A proline in one of the target's loops sat at the centre of this site, with both a strand and a helix of the binder resting against it. The target was an N-acetyltransferase from an unclassified Mesorhizobium, and the binder was a 79-residue minibinder. Every structure and binding effect here was computed, not measured.

Target sequence: MVQQLTDPSVGLTSFQQALGDGEISPVRCKLDPDLYVLVDEPAGTPRFTYARIEEDGTVTAIAILAIVEPMEGLPCFQLGYAVPEQYRNQGRAKKVVKAALAEHQHGFANANVHTFYVEAVVGADNPISQAVAAATISDQPEAGSDKFAEVPVLQYVRKFEPAGG

Starting binder: MIRTYRVDVTINGKNVRIDILVRKDGDESAPPFAVTNLETDPDAELTADDLPEIMVTILNEMEALAEAGEFVFRRSIRR

That proline was target Pro46. The binder's third strand ran beside its loop, the helix covered a hydrophobic patch including target Val39, Phe48, Ile67 and Phe108, and an arginine-rich tail stretched from target Glu69 to Glu142. Each trial was made on the best design so far, called the parent sequence.

## Trial 1: E53D and R79T

Binder Glu53, on the helix, only grazed target Ala111, while the terminal Arg79 formed a salt bridge with target Glu142 and a hydrogen bond to Gln155. Predicted binding with E53D and R79T held, and the parent sequence stayed. Asp53 remained marginal and Thr79 merely brushed the target, so the terminal salt bridge appeared dispensable, as exposed ion pairs often are.

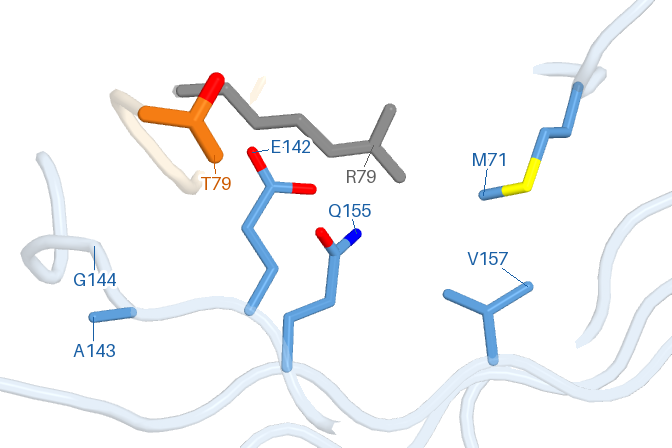
R79T near target Glu142 and Gln155, with the old side chain in gray, the new one in orange and target residues in blue. Only one of the repeated predictions is pictured each time, with dashes for its possible hydrogen bonds; the text counts only contacts that most of the models share.

## Trial 2: R74K

In the binder's tail, Arg74 hydrogen-bonded to the backbone of target Ala43 and paired its own backbone with that of Glu69. R74K amounted to a neutral substitution for modelled binding and was not kept. Lys74 made no stable contact, which suggested that the arginine's bonds had contributed little.

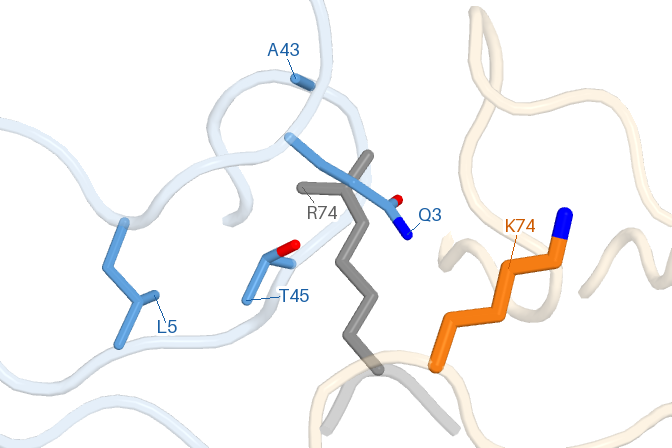
R74K beside target Ala43 and Thr45.

## Trial 3: D49E and R75L

Both binder residues formed salt bridges, Asp49 on the helix with target Lys30 and Arg75 in the tail with target Glu69. Predicted affinity for the double variant went down sharply, and it was discarded. It could not be placed reliably on the target, so its contacts were unknown. D49E preserved a charge and R75L removed one, making the latter the likelier cause, though neither was tested alone.

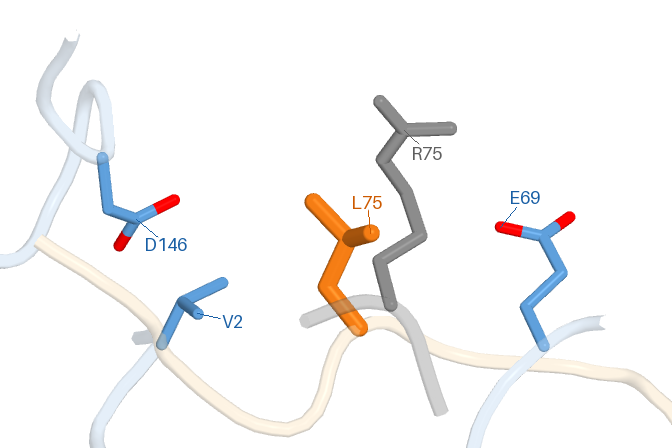
R75L laid onto the earlier design's pose, near target Glu69 and Asp146.

## Trial 4: A34L and M55L

Binder Ala34, on the third strand, had no steady partner, whereas Met55 on the helix nestled among target Val39, Pro46, Arg47, Phe48, Ile67 and Phe108. With A34L and M55L, the binder was predicted to rank below the parent sequence. No dependable pose emerged. Branched leucine may have fitted the hollow less well than flexible methionine, but added bulk at position 34 could also have been responsible.

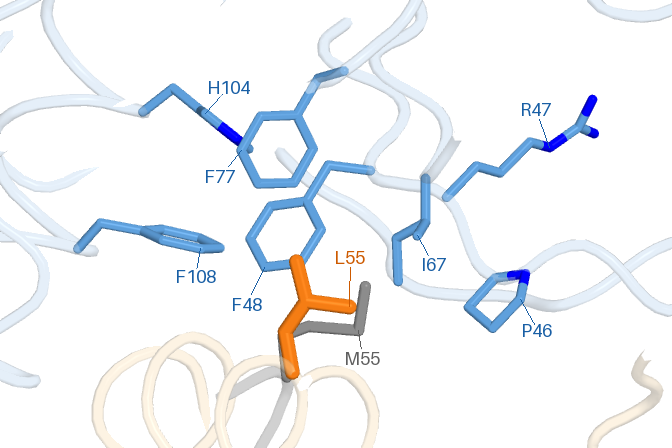
M55L among target Pro46, Phe48, Ile67 and Phe108.

## Trial 5: R75V and R78M

In the binder's tail, Arg75 paired with target Glu69 and Arg78 lay against target Lys147. The variant was predicted to engage the target far less strongly than the parent sequence did, and its placement was uncertain. Both variants lacking Arg75 had now fared badly, which pointed to the Glu69 salt bridge, although each carried a second substitution.

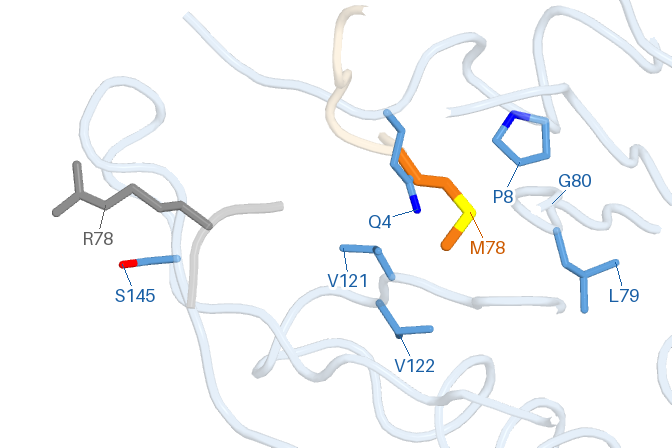
R78M laid onto the earlier design's pose, with target Val121 and Ser145.

## Trial 6: S76D

Binder Ser76, midway along the tail, rested on target Val68. Versus the parent sequence, S76D was expected to bind worse, and it was dropped. There was no trustworthy pose to inspect. A carboxylate is costly to strip of water, so one beside a valine was plausibly a poor trade for a small neutral hydroxyl.

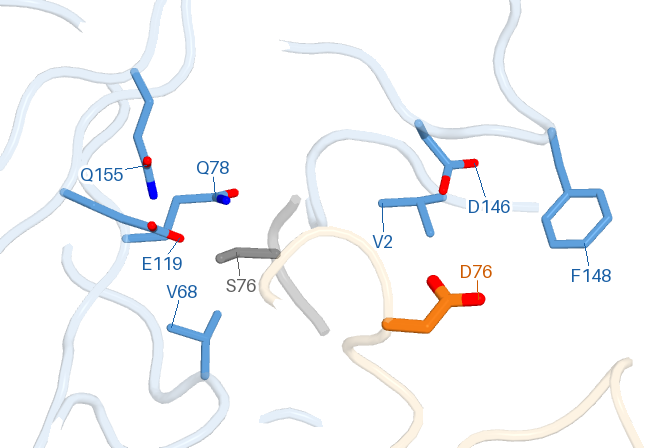
S76D laid onto the earlier design's pose, near target Val68, Glu119 and Asp146.

## Trial 7: L59K

Leu59 on the binder's helix sat against target Ile67 and Pro75. Computed binding with L59K worsened, so the parent sequence stood. The variant had no well-defined placement, but the likely problem was a charged amine on a nonpolar surface, with neither of those neighbours able to pair with it.

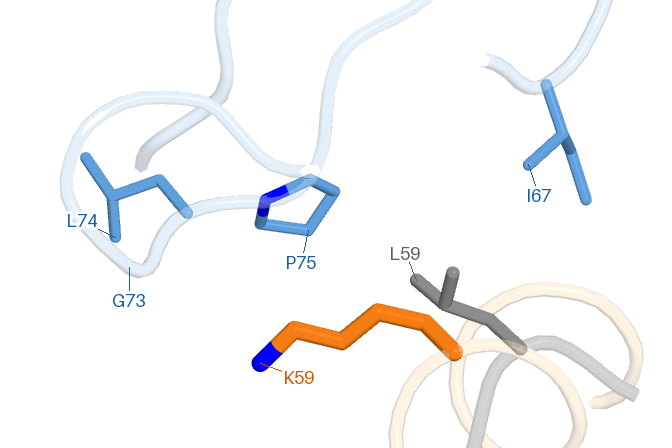
L59K facing target Ile67, Leu74 and Pro75.

## Trial 8: V35K and F73R

Binder Val35, on the third strand, touched target Glu41, and Phe73 in the tail lay across target Val68, Glu69 and Pro70. The pair was a predicted downgrade to binding and gave no reliable pose. Both new positive charges had an acidic target residue nearby, yet any attraction apparently failed to repay the loss of hydrophobic packing. Their separate effects remained unknown.

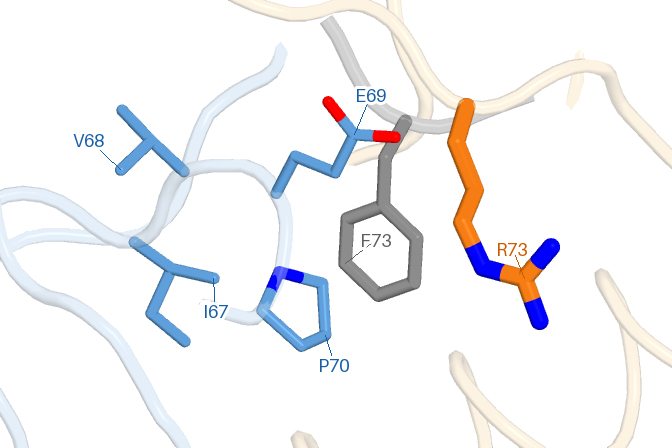
F73R laid onto the earlier design's pose, beside target Val68, Glu69 and Pro70.

## Trial 9: P31L and P32Y

Of these adjacent prolines in the binder's third strand, Pro31 touched target Gly44 and Pro32 had no consistent contact. Predicted affinity for the variant went up greatly, and it became the parent sequence.

Leu31 made a backbone-to-backbone hydrogen bond with target Gly44, and Tyr32 lay over Glu41, Ala43 and Gly44. Binder Phe33 gained packing on target Val39 and Asp40 and a backbone hydrogen bond to Glu41, while binder Met55 lost touch with Phe108. Proline lacks an amide hydrogen and restricts the backbone, so replacing the pair probably let the strand settle against the target loop. The tyrosine ring may have helped too, and neither substitution could be credited alone.

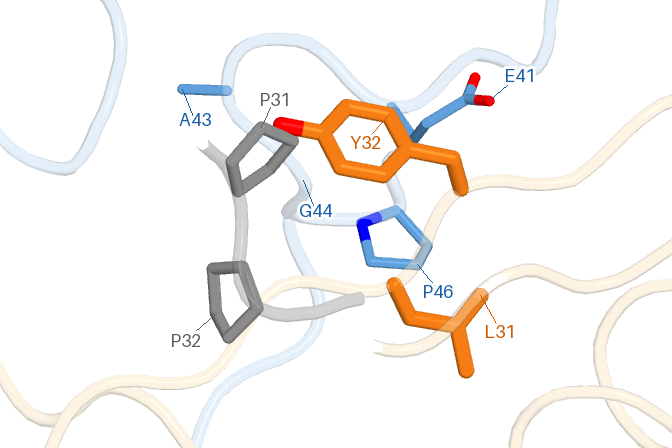
P31L and P32Y by target Glu41, Ala43 and Gly44, with the old binder laid onto the new pose.

## Trial 10: E28L and P52D

Binder Glu28, on the third strand, made no lasting contact, while Pro52 on the helix sat on target Gly107 and Phe108. With E28L and P52D, the binder ranked far below the parent sequence in the prediction, and no pose could be trusted. An aspartate pressed against a glycine and an aromatic ring seemed the likelier liability, although E28L could not be cleared.

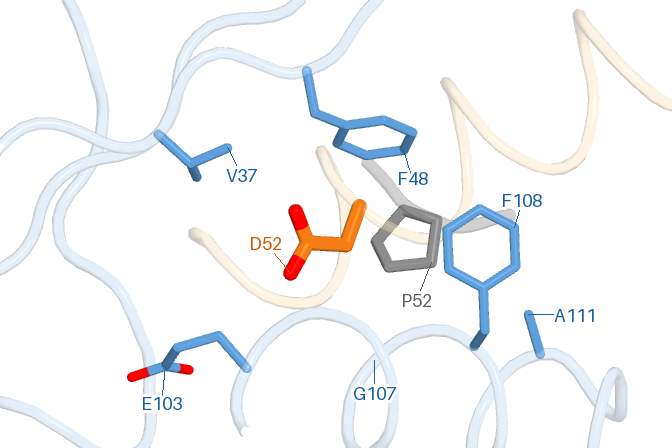
P52D laid onto the earlier design's pose, near target Gly107 and Phe108.

## Trial 11: L31T and F33K

Binder Leu31 held the backbone bond to target Gly44, and Phe33 covered target Val39, Asp40, Glu41 and Pro46, with a backbone bond to Glu41. As modelled, the variant engaged the target much less strongly than the parent sequence did. Thr31 lost its hold, Lys33 touched only Gly44, and the unchanged Tyr32 lost its packing as well. New contacts further along, including binder Thr36 to target Glu41, evidently did not compensate. The stretch from 31 to 33 seemed to work as a unit.

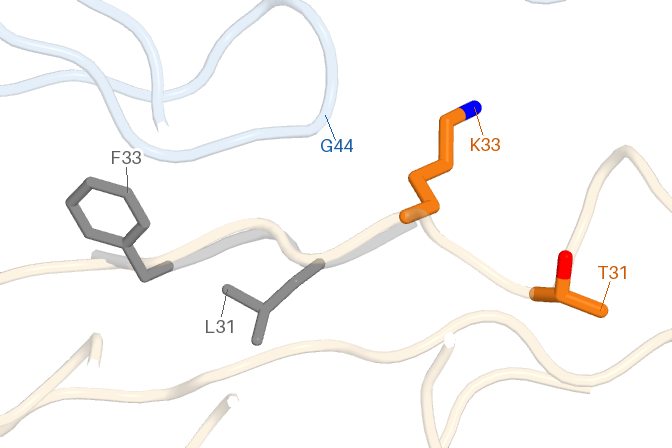
L31T and F33K near target Gly44, with the old binder laid onto the new pose.

## Trial 12: L59Y and I77F

In the parent sequence, Leu59 on the helix touched target Ile67, and Ile77 in the tail touched Val153 and Gln155. The variant was predicted to bind better than that parent and replaced it. Tyr59 reached target Pro75 as well as Ile67, while Phe77 kept the isoleucine's partners and added target Glu142, Ala143 and Gly144. Both rings covered more surface without adding charge, a plausible source of the gain, though their shares were not separated.

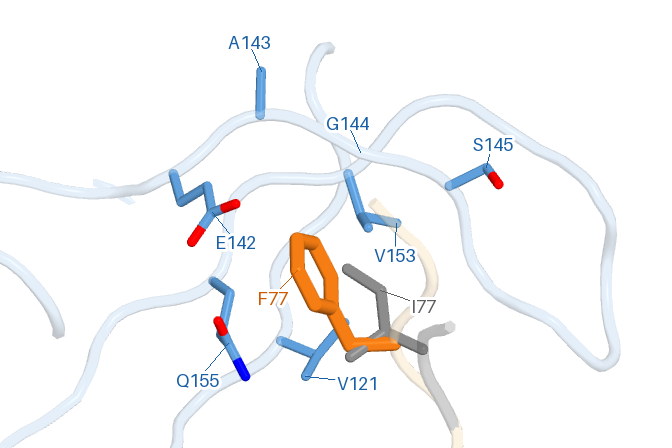
I77F against target Glu142, Ala143, Gly144, Val153 and Gln155.

## Trial 13: L51A and F77Y

Leu51 on the binder's helix packed against target Val37 and Val39, and binder Phe77 lay on the strands carrying target Gly144 and Val153. Modelled binding with L51A and F77Y worsened, and neither was kept. Ala51 scarcely reached target Val39 and Phe48. Tyr77 shifted toward target Ser145 and Asp146, and binder Ser76 lost its backbone bond to Lys147 while gaining a hydrogen bond to Glu119. Either thinner packing under the helix or a tail rearranged around the hydroxyl could have explained the drop.

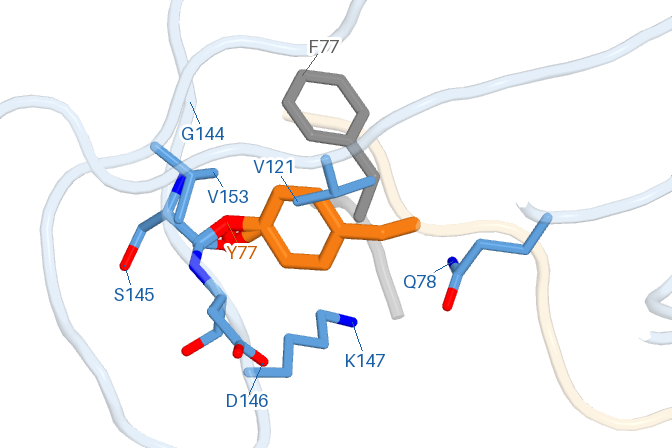
F77Y among target Val121, Gly144, Ser145, Asp146 and Val153.

## Trial 14: I20L and T47D

Binder Ile20, on the second strand, had no regular target contact, and Thr47, in the loop before the helix, skimmed target Val27. The pair was neutral for predicted binding and was left behind. Leu20 still had no partner, but Asp47 formed a salt bridge with target Lys30. That lysine already paired with binder Asp49, so another carboxylate may have had little to add.

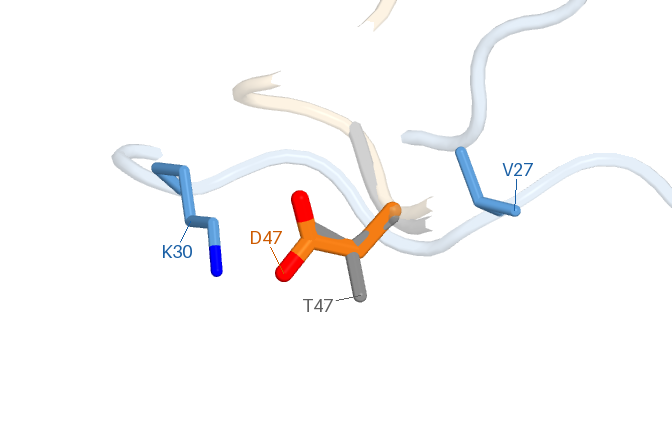
T47D beside target Val27 and Lys30.

## Trial 15: Y59V and R78N

Binder Tyr59 spanned target Ile67 and Pro75, and Arg78 in the tail shared a backbone hydrogen bond with target Ser145. Predicted affinity for the variant fell steeply, leaving the parent sequence in place. Val59 touched Ile67 and Phe108 but not Pro75, and along the helix binder Pro52 lost target Phe108 and Met55 lost Pro46. Asn78 kept the backbone bond and touched target Lys147. This suggested that short, beta-branched valine had unsettled the helix's seating, though losing the arginine could also have mattered.

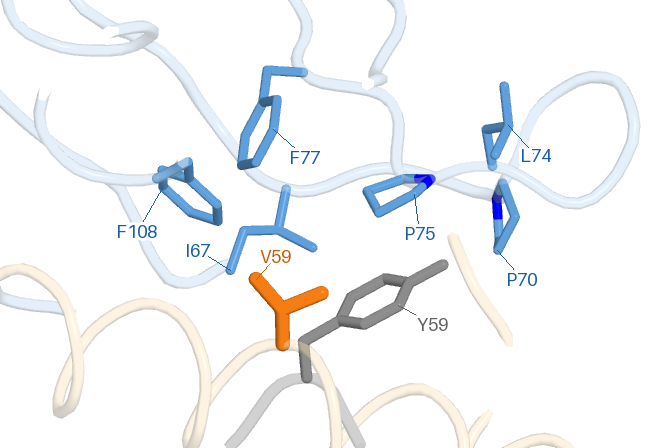
Y59V near target Ile67, Pro75 and Phe108.

## Trial 16: L31M and D49E

Binder Leu31 bonded through its backbone to target Gly44, and Asp49 formed its salt bridge with target Lys30. With L31M and D49E, the binder was predicted to rank alongside the parent sequence, which stayed. Met31 kept the bond, consistent with a mainly backbone role. Glu49 still touched Lys30 but lost the salt bridge at no evident cost. That strengthened the case against R75L in trial 3, albeit in a different background.

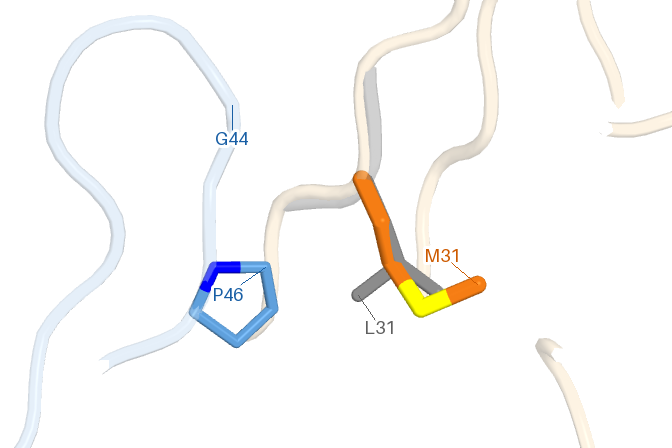
L31M next to target Gly44 and Pro46.

## Trial 17: P52A

Pro52, early in the binder's helix, lay against target Gly107 and Phe108. The P52A variant was computed to engage the target more strongly than the parent sequence did, and it was carried forward. Ala52 kept the same partners, but its neighbours adjusted. Binder Asp49 gained a hydrogen bond to target Asn110, Glu53 settled on target Ala111, and Leu51 exchanged target Val37 for Val27. Alanine probably eased the helix's geometry while remaining small and nonpolar enough for this close approach.

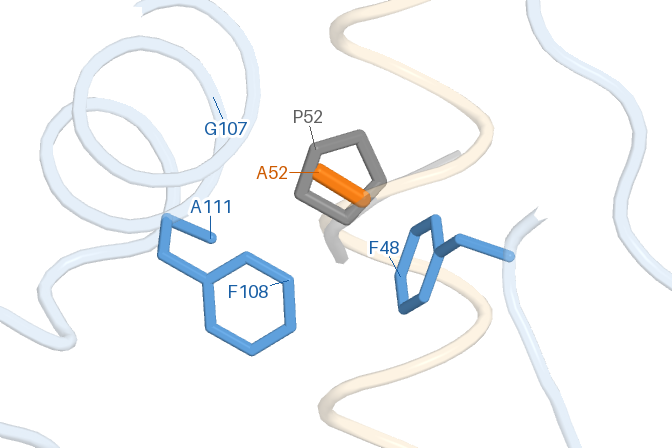
P52A facing target Gly107, Phe108 and Ala111.

## Trial 18: F33Y

Binder Phe33 rested on target Val39, Asp40, Glu41 and Pro46. Versus the parent sequence, F33Y was expected to bind about equally well, and it was not adopted. Tyr33 added a hydrogen bond to the backbone of Asp40 but no longer packed on Val39, apparently an even exchange.

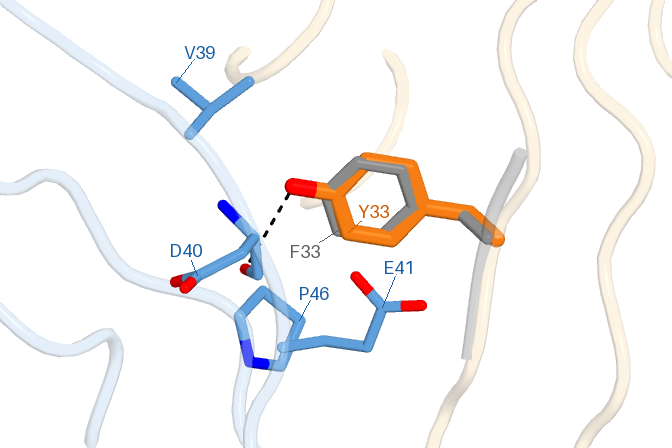
F33Y against target Val39, Asp40, Glu41 and Pro46.

## The design and its interface

The best design came from trial 17. It carried P31L, P32Y, P52A, L59Y and I77F, and was predicted to bind far better than the start, with a confidently modelled interface.

Final binder: MIRTYRVDVTINGKNVRIDILVRKDGDESALYFAVTNLETDPDAELTADDLAEIMVTIYNEMEALAEAGEFVFRRSFRR

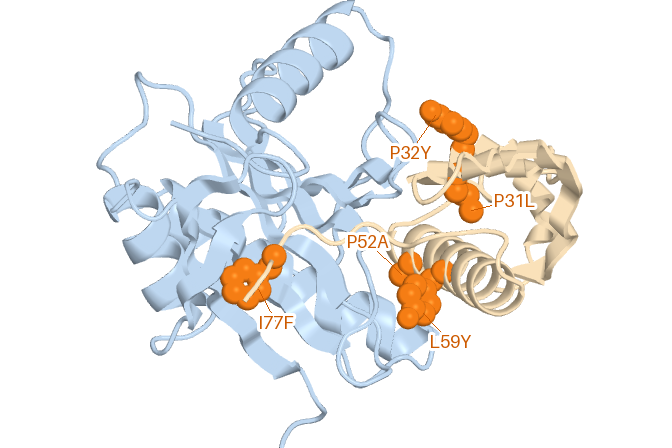
The final complex, with the target in pale blue, the binder in pale orange and side chains that differ from the start as orange spheres.

Along the binder's third strand, the predictions favored a proline-free stretch at positions 31 to 33, with backbone bonds to target Gly44 and Glu41. Leucine or methionine served at 31, tyrosine at 32, and phenylalanine or tyrosine at 33.

On the helix, they favored an uncharged packing face sized to the surface: Leu51 on target Val39, a small Ala52 against Gly107 and Phe108, flexible Met55 by Pro46 and Phe48, and a large Tyr59 across Ile67 and Pro75. In the tail, they favored Phe73 by target Pro70, Arg75 paired with Glu69, a neutral Ser76, and Phe77 over Gly144 and Val153. Many of these preferences rested on paired substitutions, and P52A was the only gain isolated.

The main thing to avoid was a new charge at a packing position, since every variant with one at binder 33, 52, 59, 73 or 76 was predicted to bind worse. So were the variants that shortened residue 51 or 59 or removed Arg75. Salt bridges at binder 47, 49 and 79 came or went with little computed effect, so apart from the Glu69 pairing, the predictions favored backbone hydrogen bonds and close nonpolar fit over extra ion pairs.